Antibody variants against holo-[acyl-carrier-protein] synthase

The target is bacterial holo-[acyl-carrier-protein] synthase: MIVGTGVDLAEVDRIQRSIERYGDKFIKRIYTPGEIAYVERKANKFERYAARFAAKEAGMKAIGTGWRHGVRWQDFEVANLRTGKPTLLLHGVAARYAEKLGVKNIALSITHTAALGMAHVILEN

The starting antibody Fv, numbered sequentially along each chain: VH: QVQLVQSGAEVKKPGSSVKVSCKASGGSSLFAYNSWVRQAPGQGLEYLGYIVPLQEYTNYNEKFKGRVTITADKSTSTAYMELSSLRSEDTAVYYCARRNPEDDDDNFSLGVWGQGTMVTVSS VL: DVVMTQSPLSLPVTLGQPASISCRSSQSLVDFDGNNYLNWFQQRPGQSPRRLIYKASNRDSGVPDRFSGSGSGTDFTLKISRVEAEDVGVYYCMQSYNQPLTFGQGTKLEIK

Modelled complex:
Amino acid sequence: MIVGTGVDLAEVDRIQRSIERYGDKFIKRIYTPGEIAYVERKANKFERYAARFAAKEAGMKAIGTGWRHGVRWQDFEVANLRTGKPTLLLHGVAARYAEKLGVKNIALSITHTAALGMAHVILEN
Amino acid sequence: QVQLVQSGAEVKKPGSSVKVSCKASGGSSLFAYNSWVRQAPGQGLEYLGYIVPLQEYTNYNEKFKGRVTITADKSTSTAYMELSSLRSEDTAVYYCARRNPEDDDDNFSLGVWGQGTMVTVSS
Amino acid sequence: DVVMTQSPLSLPVTLGQPASISCRSSQSLVDFDGNNYLNWFQQRPGQSPRRLIYKASNRDSGVPDRFSGSGSGTDFTLKISRVEAEDVGVYYCMQSYNQPLTFGQGTKLEIK
Repeated sequence: MIVGTGVDLAEVDRIQRSIERYGDKFIKRIYTPGEIAYVERKANKFERYAARFAAKEAGMKAIGTGWRHGVRWQDFEVANLRTGKPTLLLHGVAARYAEKLGVKNIALSITHTAALGMAHVILEN
Repeated sequence: QVQLVQSGAEVKKPGSSVKVSCKASGGSSLFAYNSWVRQAPGQGLEYLGYIVPLQEYTNYNEKFKGRVTITADKSTSTAYMELSSLRSEDTAVYYCARRNPEDDDDNFSLGVWGQGTMVTVSS
Repeated sequence: DVVMTQSPLSLPVTLGQPASISCRSSQSLVDFDGNNYLNWFQQRPGQSPRRLIYKASNRDSGVPDRFSGSGSGTDFTLKISRVEAEDVGVYYCMQSYNQPLTFGQGTKLEIK
């Protein structure tokens, strides 16, 4: 049974401007070290940062907490399974909220264009 | 009061593999990461890596050069650590560890530890 | 890897007196949430490690209030206000900020 869903769109140029304006301060506030290492090895890094930003927003919307009550941006992490399929790892307080919802499966879909990153998260019990 | 109970001591020959189990009792969480740490006799603590049971995502310390494999069985609340191509310097007590749900939600602060499993590698 | 350096490595203490253990990291352990991802563990002879302190200063439930942690950034301290016989063992700091997790070398606390 679906216990939560979230979707988000992130404008690539807004993410790029934030990174250019604030540099490491913005990047390290939002992204995990693993996400940074992955994205910095790739071409079109701003599209990939935007997609991950959208994934974290979608994850937060799916658990329904907002960016409050101790829920952090780094509590949501995009990672790749051995198959190459992306998944959303939940850490810390966000993981606690998902546990309370009875989540037994997390589905993540990510796509991007030059202009937009999009992510959709489904939580199932 | 989660408890982690590990499998018993093992004696292995160089070049072989060992698989240590870690069963959670008193509660299980798909969101409680399972970490592995070892301690050679008279030495300090060394981190091997972790598994996220829900997704079976793993992250390993590069130091072990692909010799370590961590797995989980969600239905039995048991994680396993396998170390291959054993050498004498792999002689150590191997611990599993995870978060303590009563204190901190941080999966990497290692609030609960198993009793340890002695692995002796000798000819 | 983040290098964790403890001082002293051997700490003989008279019963009832205070003890202090220092831990220094090769990089800052402060995340953008303001927390210091530094943990302290006690390992009594023949036992598994036991966490005492998480996020630099938070005591685990069941840990006596004579144990306290302090510090920020790269410099951290574990203090025992009055050492008791049961405090004998090895104390480790550990950073949980970056993978792989790394430990200090350990500080062996003994009663003089």

Every structure and effect on binding here is a computer prediction, not a measurement.

Q: Does heavy-chain L54F/P101A/D104N with light-chain F32R enhance affinity over the starting design?

A: No, predicted affinity is greatly diminished. Originally, heavy-chain Leu54 rests against target Lys104 and Ile106, while heavy-chain Pro101 makes a backbone hydrogen bond to target Arg96, which heavy-chain Asp104 grazes. Light-chain Phe32 lies against target Lys28 and Arg29, where an arginine might be repelled. The variant cannot be placed reliably, so the cause stays open.

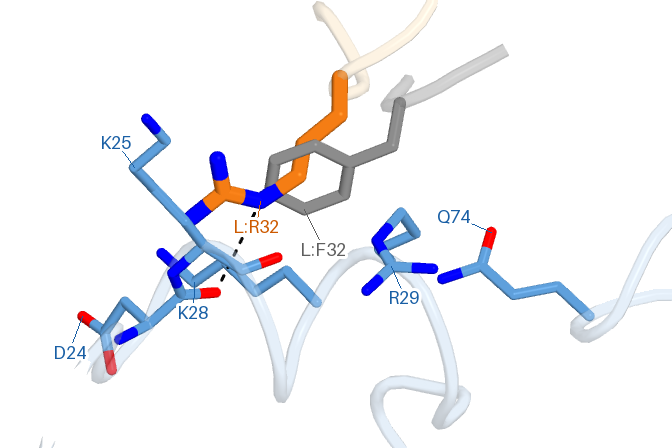
Light-chain F32R near target Lys28 and Arg29, with the old side chain gray, the new one orange and target residues blue. Only one of the repeated predictions is pictured each time, with dashes for its possible hydrogen bonds; the text counts only contacts that most of the models share.

Q: Does heavy-chain F31W favour binding or disfavour it?

A: It strongly disfavours predicted binding. Heavy-chain Phe31 nestles among target Leu90, Ala95, Ala98, Glu99, Val103 and Ile106. Tryptophan yields no dependable structure, suggesting that this mostly hydrophobic pocket cannot fit the larger ring system.

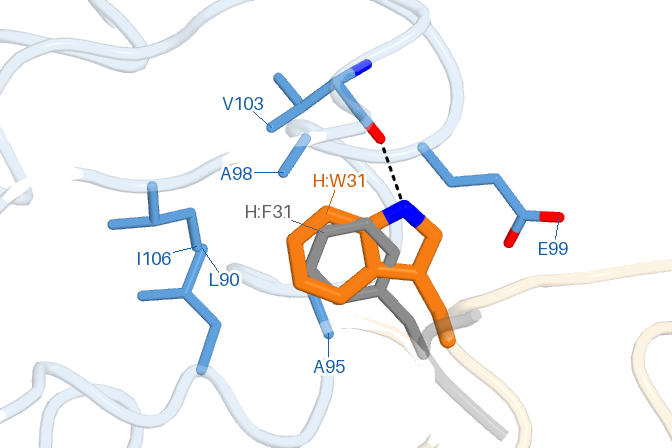
Heavy-chain F31W among target Leu90, Ala95, Ala98, Glu99, Val103 and Ile106.

Q: Is heavy-chain L54V/Y57R deleterious to binding?

A: Yes, it is predicted to be highly deleterious. Heavy-chain Tyr57, in CDR-H2, covers target Ala79, Leu81 and Leu89. The new contacts are uncertain, but arginine brings charge to a nonpolar patch, and valine may fall short of target Ile106.

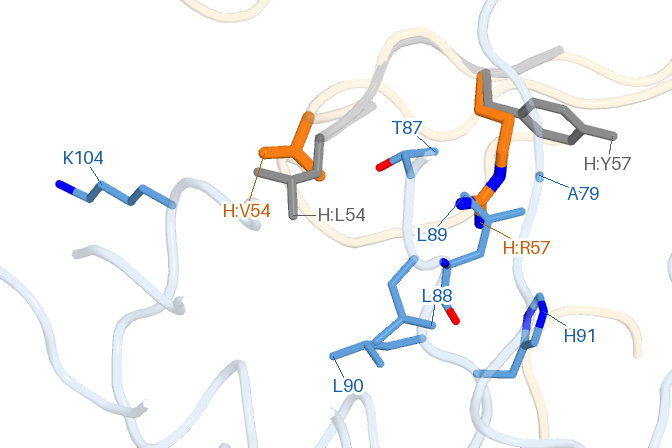
Heavy-chain L54V/Y57R, overlaid on the earlier pose, near target Ala79, Leu89 and Lys104.

Q: How does binding shift, if at all, with heavy-chain V52Y/D105T?

A: Predicted binding shifts downward. Heavy-chain Val52 touches target Leu89, and heavy-chain Asp105 forms a salt bridge with target Arg96. Tyrosine may crowd the first site and threonine lacks the charge for the second, though no trustworthy structure confirms either idea.

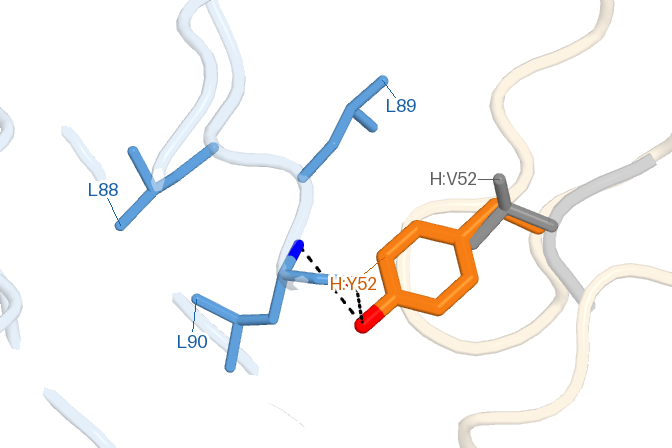
Heavy-chain V52Y beside target Leu88, Leu89 and Leu90.

Q: Does heavy-chain S28H/L54S/Q55Y/R99W enhance affinity over the best design so far?

A: No, computed affinity is much diminished. Beforehand, heavy-chain Gln55 hydrogen-bonds to target Thr87 and the Leu88 backbone, and heavy-chain Arg99 pairs with target Glu99, which heavy-chain Ser28 brushes. Disrupting these polar links or the packing of heavy-chain Leu54 could be responsible, but the variant's placement is unresolved.

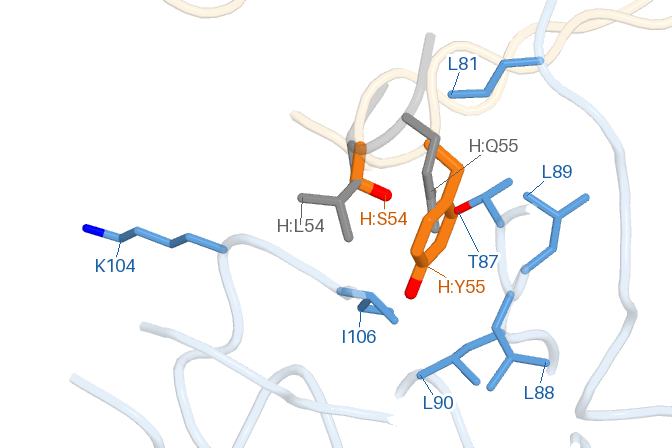
Heavy-chain L54S/Q55Y, overlaid on the earlier pose, near target Thr87, Leu88 and Ile106.

Q: Does heavy-chain S29G with light-chain D31F favour binding or disfavour it?

A: It disfavours modelled binding. Heavy-chain Ser29 hydrogen-bonds to target Glu99, and light-chain Asp31 forms a salt bridge with target Arg72. No clear complex emerges, but neither replacement can reproduce that side-chain chemistry, which may explain the drop.

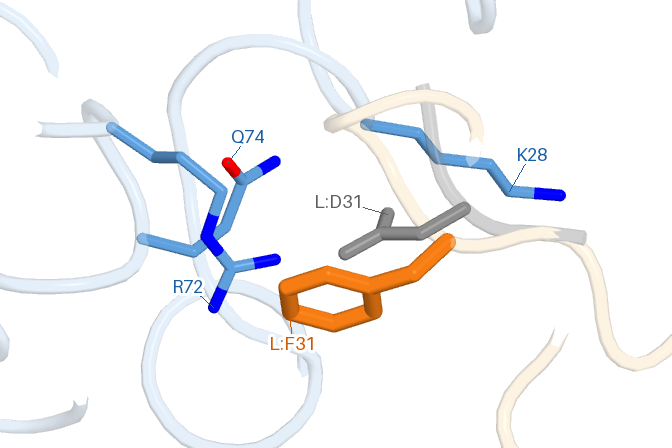
Light-chain D31F, overlaid on the earlier pose, near target Lys28, Arg72 and Gln74.

Q: Is heavy-chain Q55E deleterious to binding?

A: Yes, severely so in the prediction. Glutamine can donate a hydrogen bond to the backbone of target Leu88, whereas the similarly shaped glutamate cannot. Losing that donor and adding a charge are plausible causes, although the new geometry is uncertain.

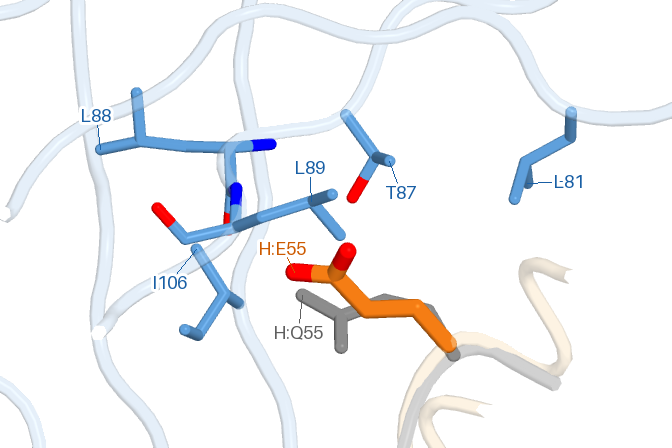
Heavy-chain Q55E, overlaid on the earlier pose, beside target Thr87 and Leu88.

Q: Which way, if any, does binding shift with heavy-chain Q55H/P101S?

A: Computed binding shifts far downward. Histidine may miss glutamine's hydrogen bonds to target Thr87 and Leu88, while serine may loosen the CDR-H3 backbone that meets target Arg96. Without a reliable structure, both remain conjecture.

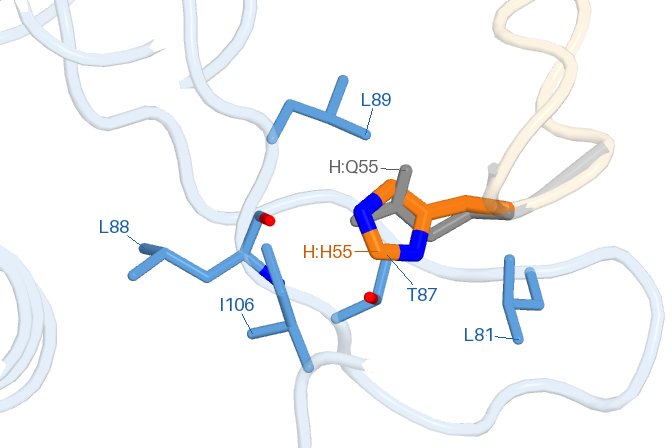
Heavy-chain Q55H, overlaid on the earlier pose, beside target Thr87 and Leu88.

Q: Does heavy-chain L54T/Y57A/R99P with light-chain D31T enhance affinity?

A: No, predicted affinity is diminished. The smaller CDR-H2 side chains probably cover less of target Leu81, Leu89 and Ile106, and the charges that paired with target Glu99 and Arg72 are gone. Where this variant sits is unclear.

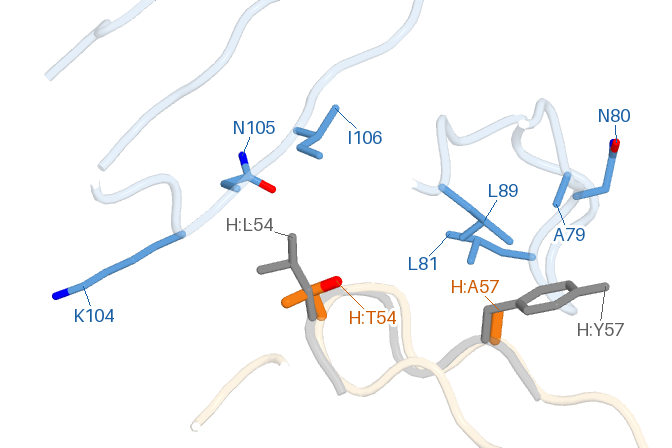
Heavy-chain L54T/Y57A, overlaid on the earlier pose, near target Leu81, Leu89 and Ile106.

Q: Does heavy-chain S29I/P101S/D104W with light-chain Y37Q favour binding or disfavour it?

A: It is expected to disfavour binding heavily. Heavy-chain Ser29 and Pro101 originally hydrogen-bond to target Glu99 and Arg96, while heavy-chain Asp104 and light-chain Tyr37 only skim target Arg96 and Arg72. Those hydrogen bonds may suffer, but the complex is too uncertain to say.

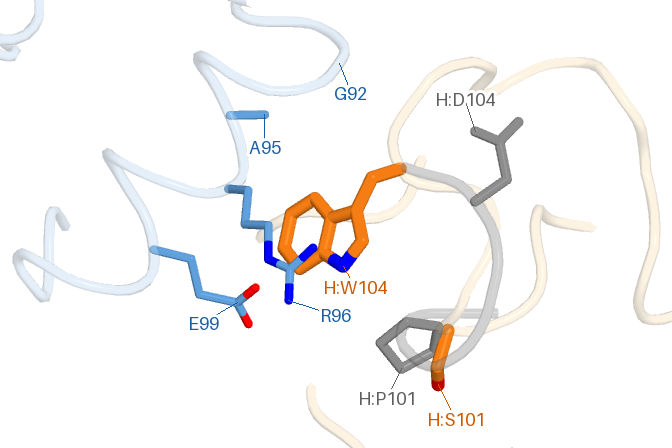
Heavy-chain P101S/D104W near target Gly92, Ala95, Arg96 and Glu99.

Q: Is heavy-chain E102T deleterious to binding?

A: Yes, very deleterious to predicted binding. Heavy-chain Glu102 has no lasting contact with the target and the variant has no settled placement, so contacts do not explain this result.

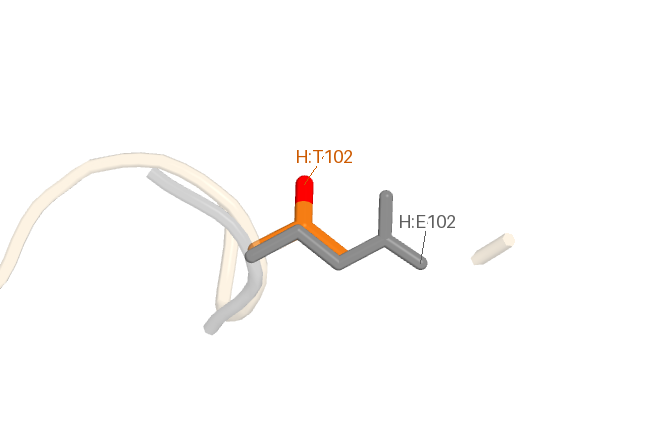
Heavy-chain E102T, with no target residue close enough to draw.

Q: How does binding shift, if at all, with heavy-chain D104L and light-chain N98Y?

A: Predicted binding shifts sharply upward, and both replacements are carried forward. Two glancing contacts become real packing: heavy-chain Leu104 against target Arg96, and light-chain Tyr98 against target Pro33. Leucine can lie along arginine's hydrocarbon stem, and aromatic rings stack well on proline, so either or both could supply the gain.

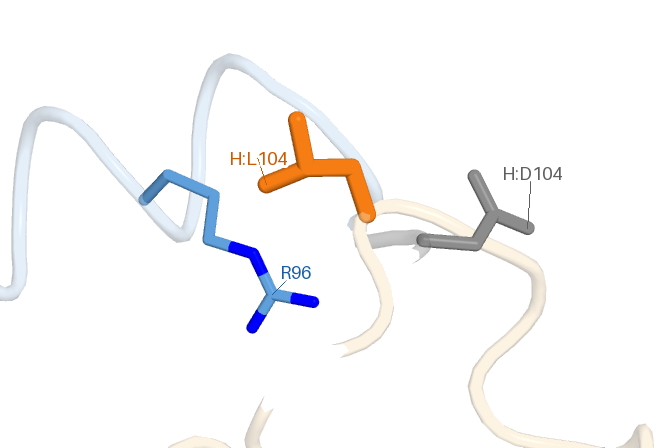
Heavy-chain D104L beside target Arg96.

Q: Does heavy-chain L54Y/D105A enhance affinity over the best design so far?

A: No, modelled affinity is greatly diminished. Heavy-chain Tyr54 keeps leucine's contact with target Lys104 but loses Ile106. Heavy-chain Asp105 has no stable contact by now, and neither does alanine. Elsewhere, heavy-chain Leu104 leaves target Arg96. These losses may outweigh the contacts gained by heavy-chain Phe31, Arg99 and Asn107 with target Ile106, Glu99 and Leu90, respectively.

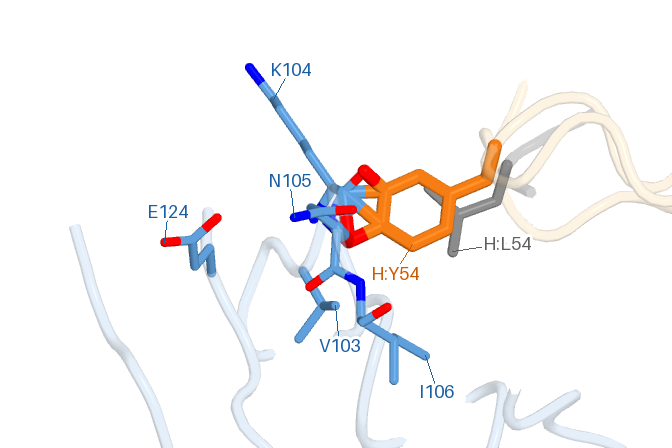
Heavy-chain L54Y near target Lys104 and Ile106.

Q: Does heavy-chain D103Y favour binding or disfavour it?

A: It favours predicted binding and is kept. The aspartate has no persistent contact, and tyrosine only grazes target Arg96. Light-chain Tyr37 gains a hydrogen bond to target Arg72, while heavy-chain Tyr33 loses one to target His91. These changes offer no clear explanation.

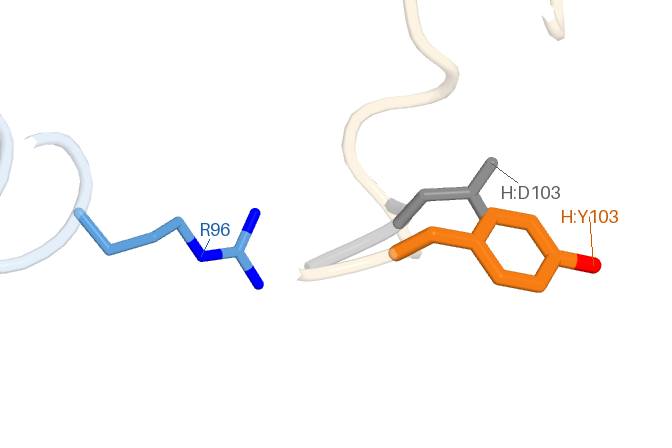
Heavy-chain D103Y near target Arg96.

Q: Is heavy-chain Y33P/R99K with light-chain D31N/F32Y deleterious to binding?

A: No, it is predicted to be advantageous, and the replacements are kept. Light-chain Asn31 trades the salt bridge with target Arg72 for a hydrogen bond to target Gln74, and light-chain Tyr32 reaches target Lys28 as well as Arg29. Heavy-chain Lys99 makes no regular contact, perhaps relieving arginine's repulsion with target Arg96. Heavy-chain Pro33 gives up target Leu90 and His91, while heavy-chain Leu30 loses its packing with target Lys104 and light-chain Tyr37 its bond to target Arg72. No single replacement can take the credit.

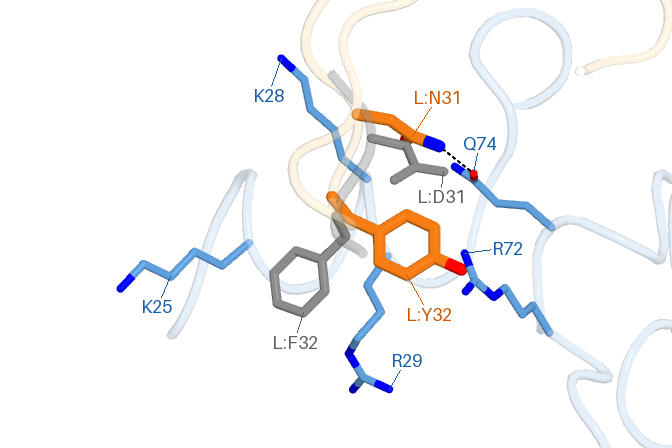
Light-chain D31N/F32Y near target Lys28, Arg29, Arg72 and Gln74.

The best design overall carries heavy-chain Y33P/R99K/D103Y/D104L and light-chain D31N/F32Y/N98Y, and is predicted to bind far better than the start: VH: QVQLVQSGAEVKKPGSSVKVSCKASGGSSLFAPNSWVRQAPGQGLEYLGYIVPLQEYTNYNEKFKGRVTITADKSTSTAYMELSSLRSEDTAVYYCARKNPEYLDDNFSLGVWGQGTMVTVSS VL: DVVMTQSPLSLPVTLGQPASISCRSSQSLVNYDGNNYLNWFQQRPGQSPRRLIYKASNRDSGVPDRFSGSGSGTDFTLKISRVEAEDVGVYYCMQSYYQPLTFGQGTKLEIK

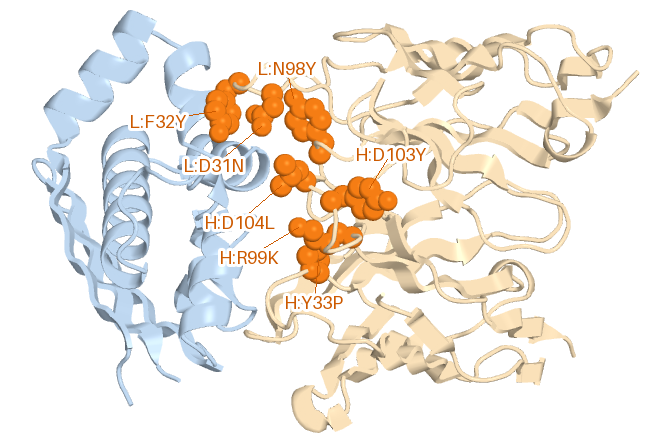
The final complex, with the target pale blue, the binder pale orange and side chains that differ from the start as orange spheres.

For this target, the predictions favour a closely fitted hydrophobic core: heavy-chain Phe31 in the pocket around target Leu90 and Val103, heavy-chain Val52 and Tyr57 over target Leu89, and heavy-chain Leu54 against target Ile106. Hydrogen bonds surround it, from heavy-chain Ser29, Gln55 and the Pro101 backbone to target Glu99, Leu88 and Arg96, respectively.

At the edges, they favour light-chain tyrosines at 32 and 98 against target Lys28, Arg29 and Pro33, light-chain Asn31 near target Gln74, and the acidic light-chain Asp33 opposite target Arg72. Larger, uncharged side chains do well at heavy-chain 103 and 104, although only D103Y shows a benefit in isolation.

The clearest things to avoid are on the heavy chain: tryptophan at 31, glutamate at 55 and threonine at 102 each sharply lower predicted binding alone. Every trial replacing heavy-chain Leu54 or Pro101 also fares worse, though always alongside other replacements, so keeping both is the cautious choice.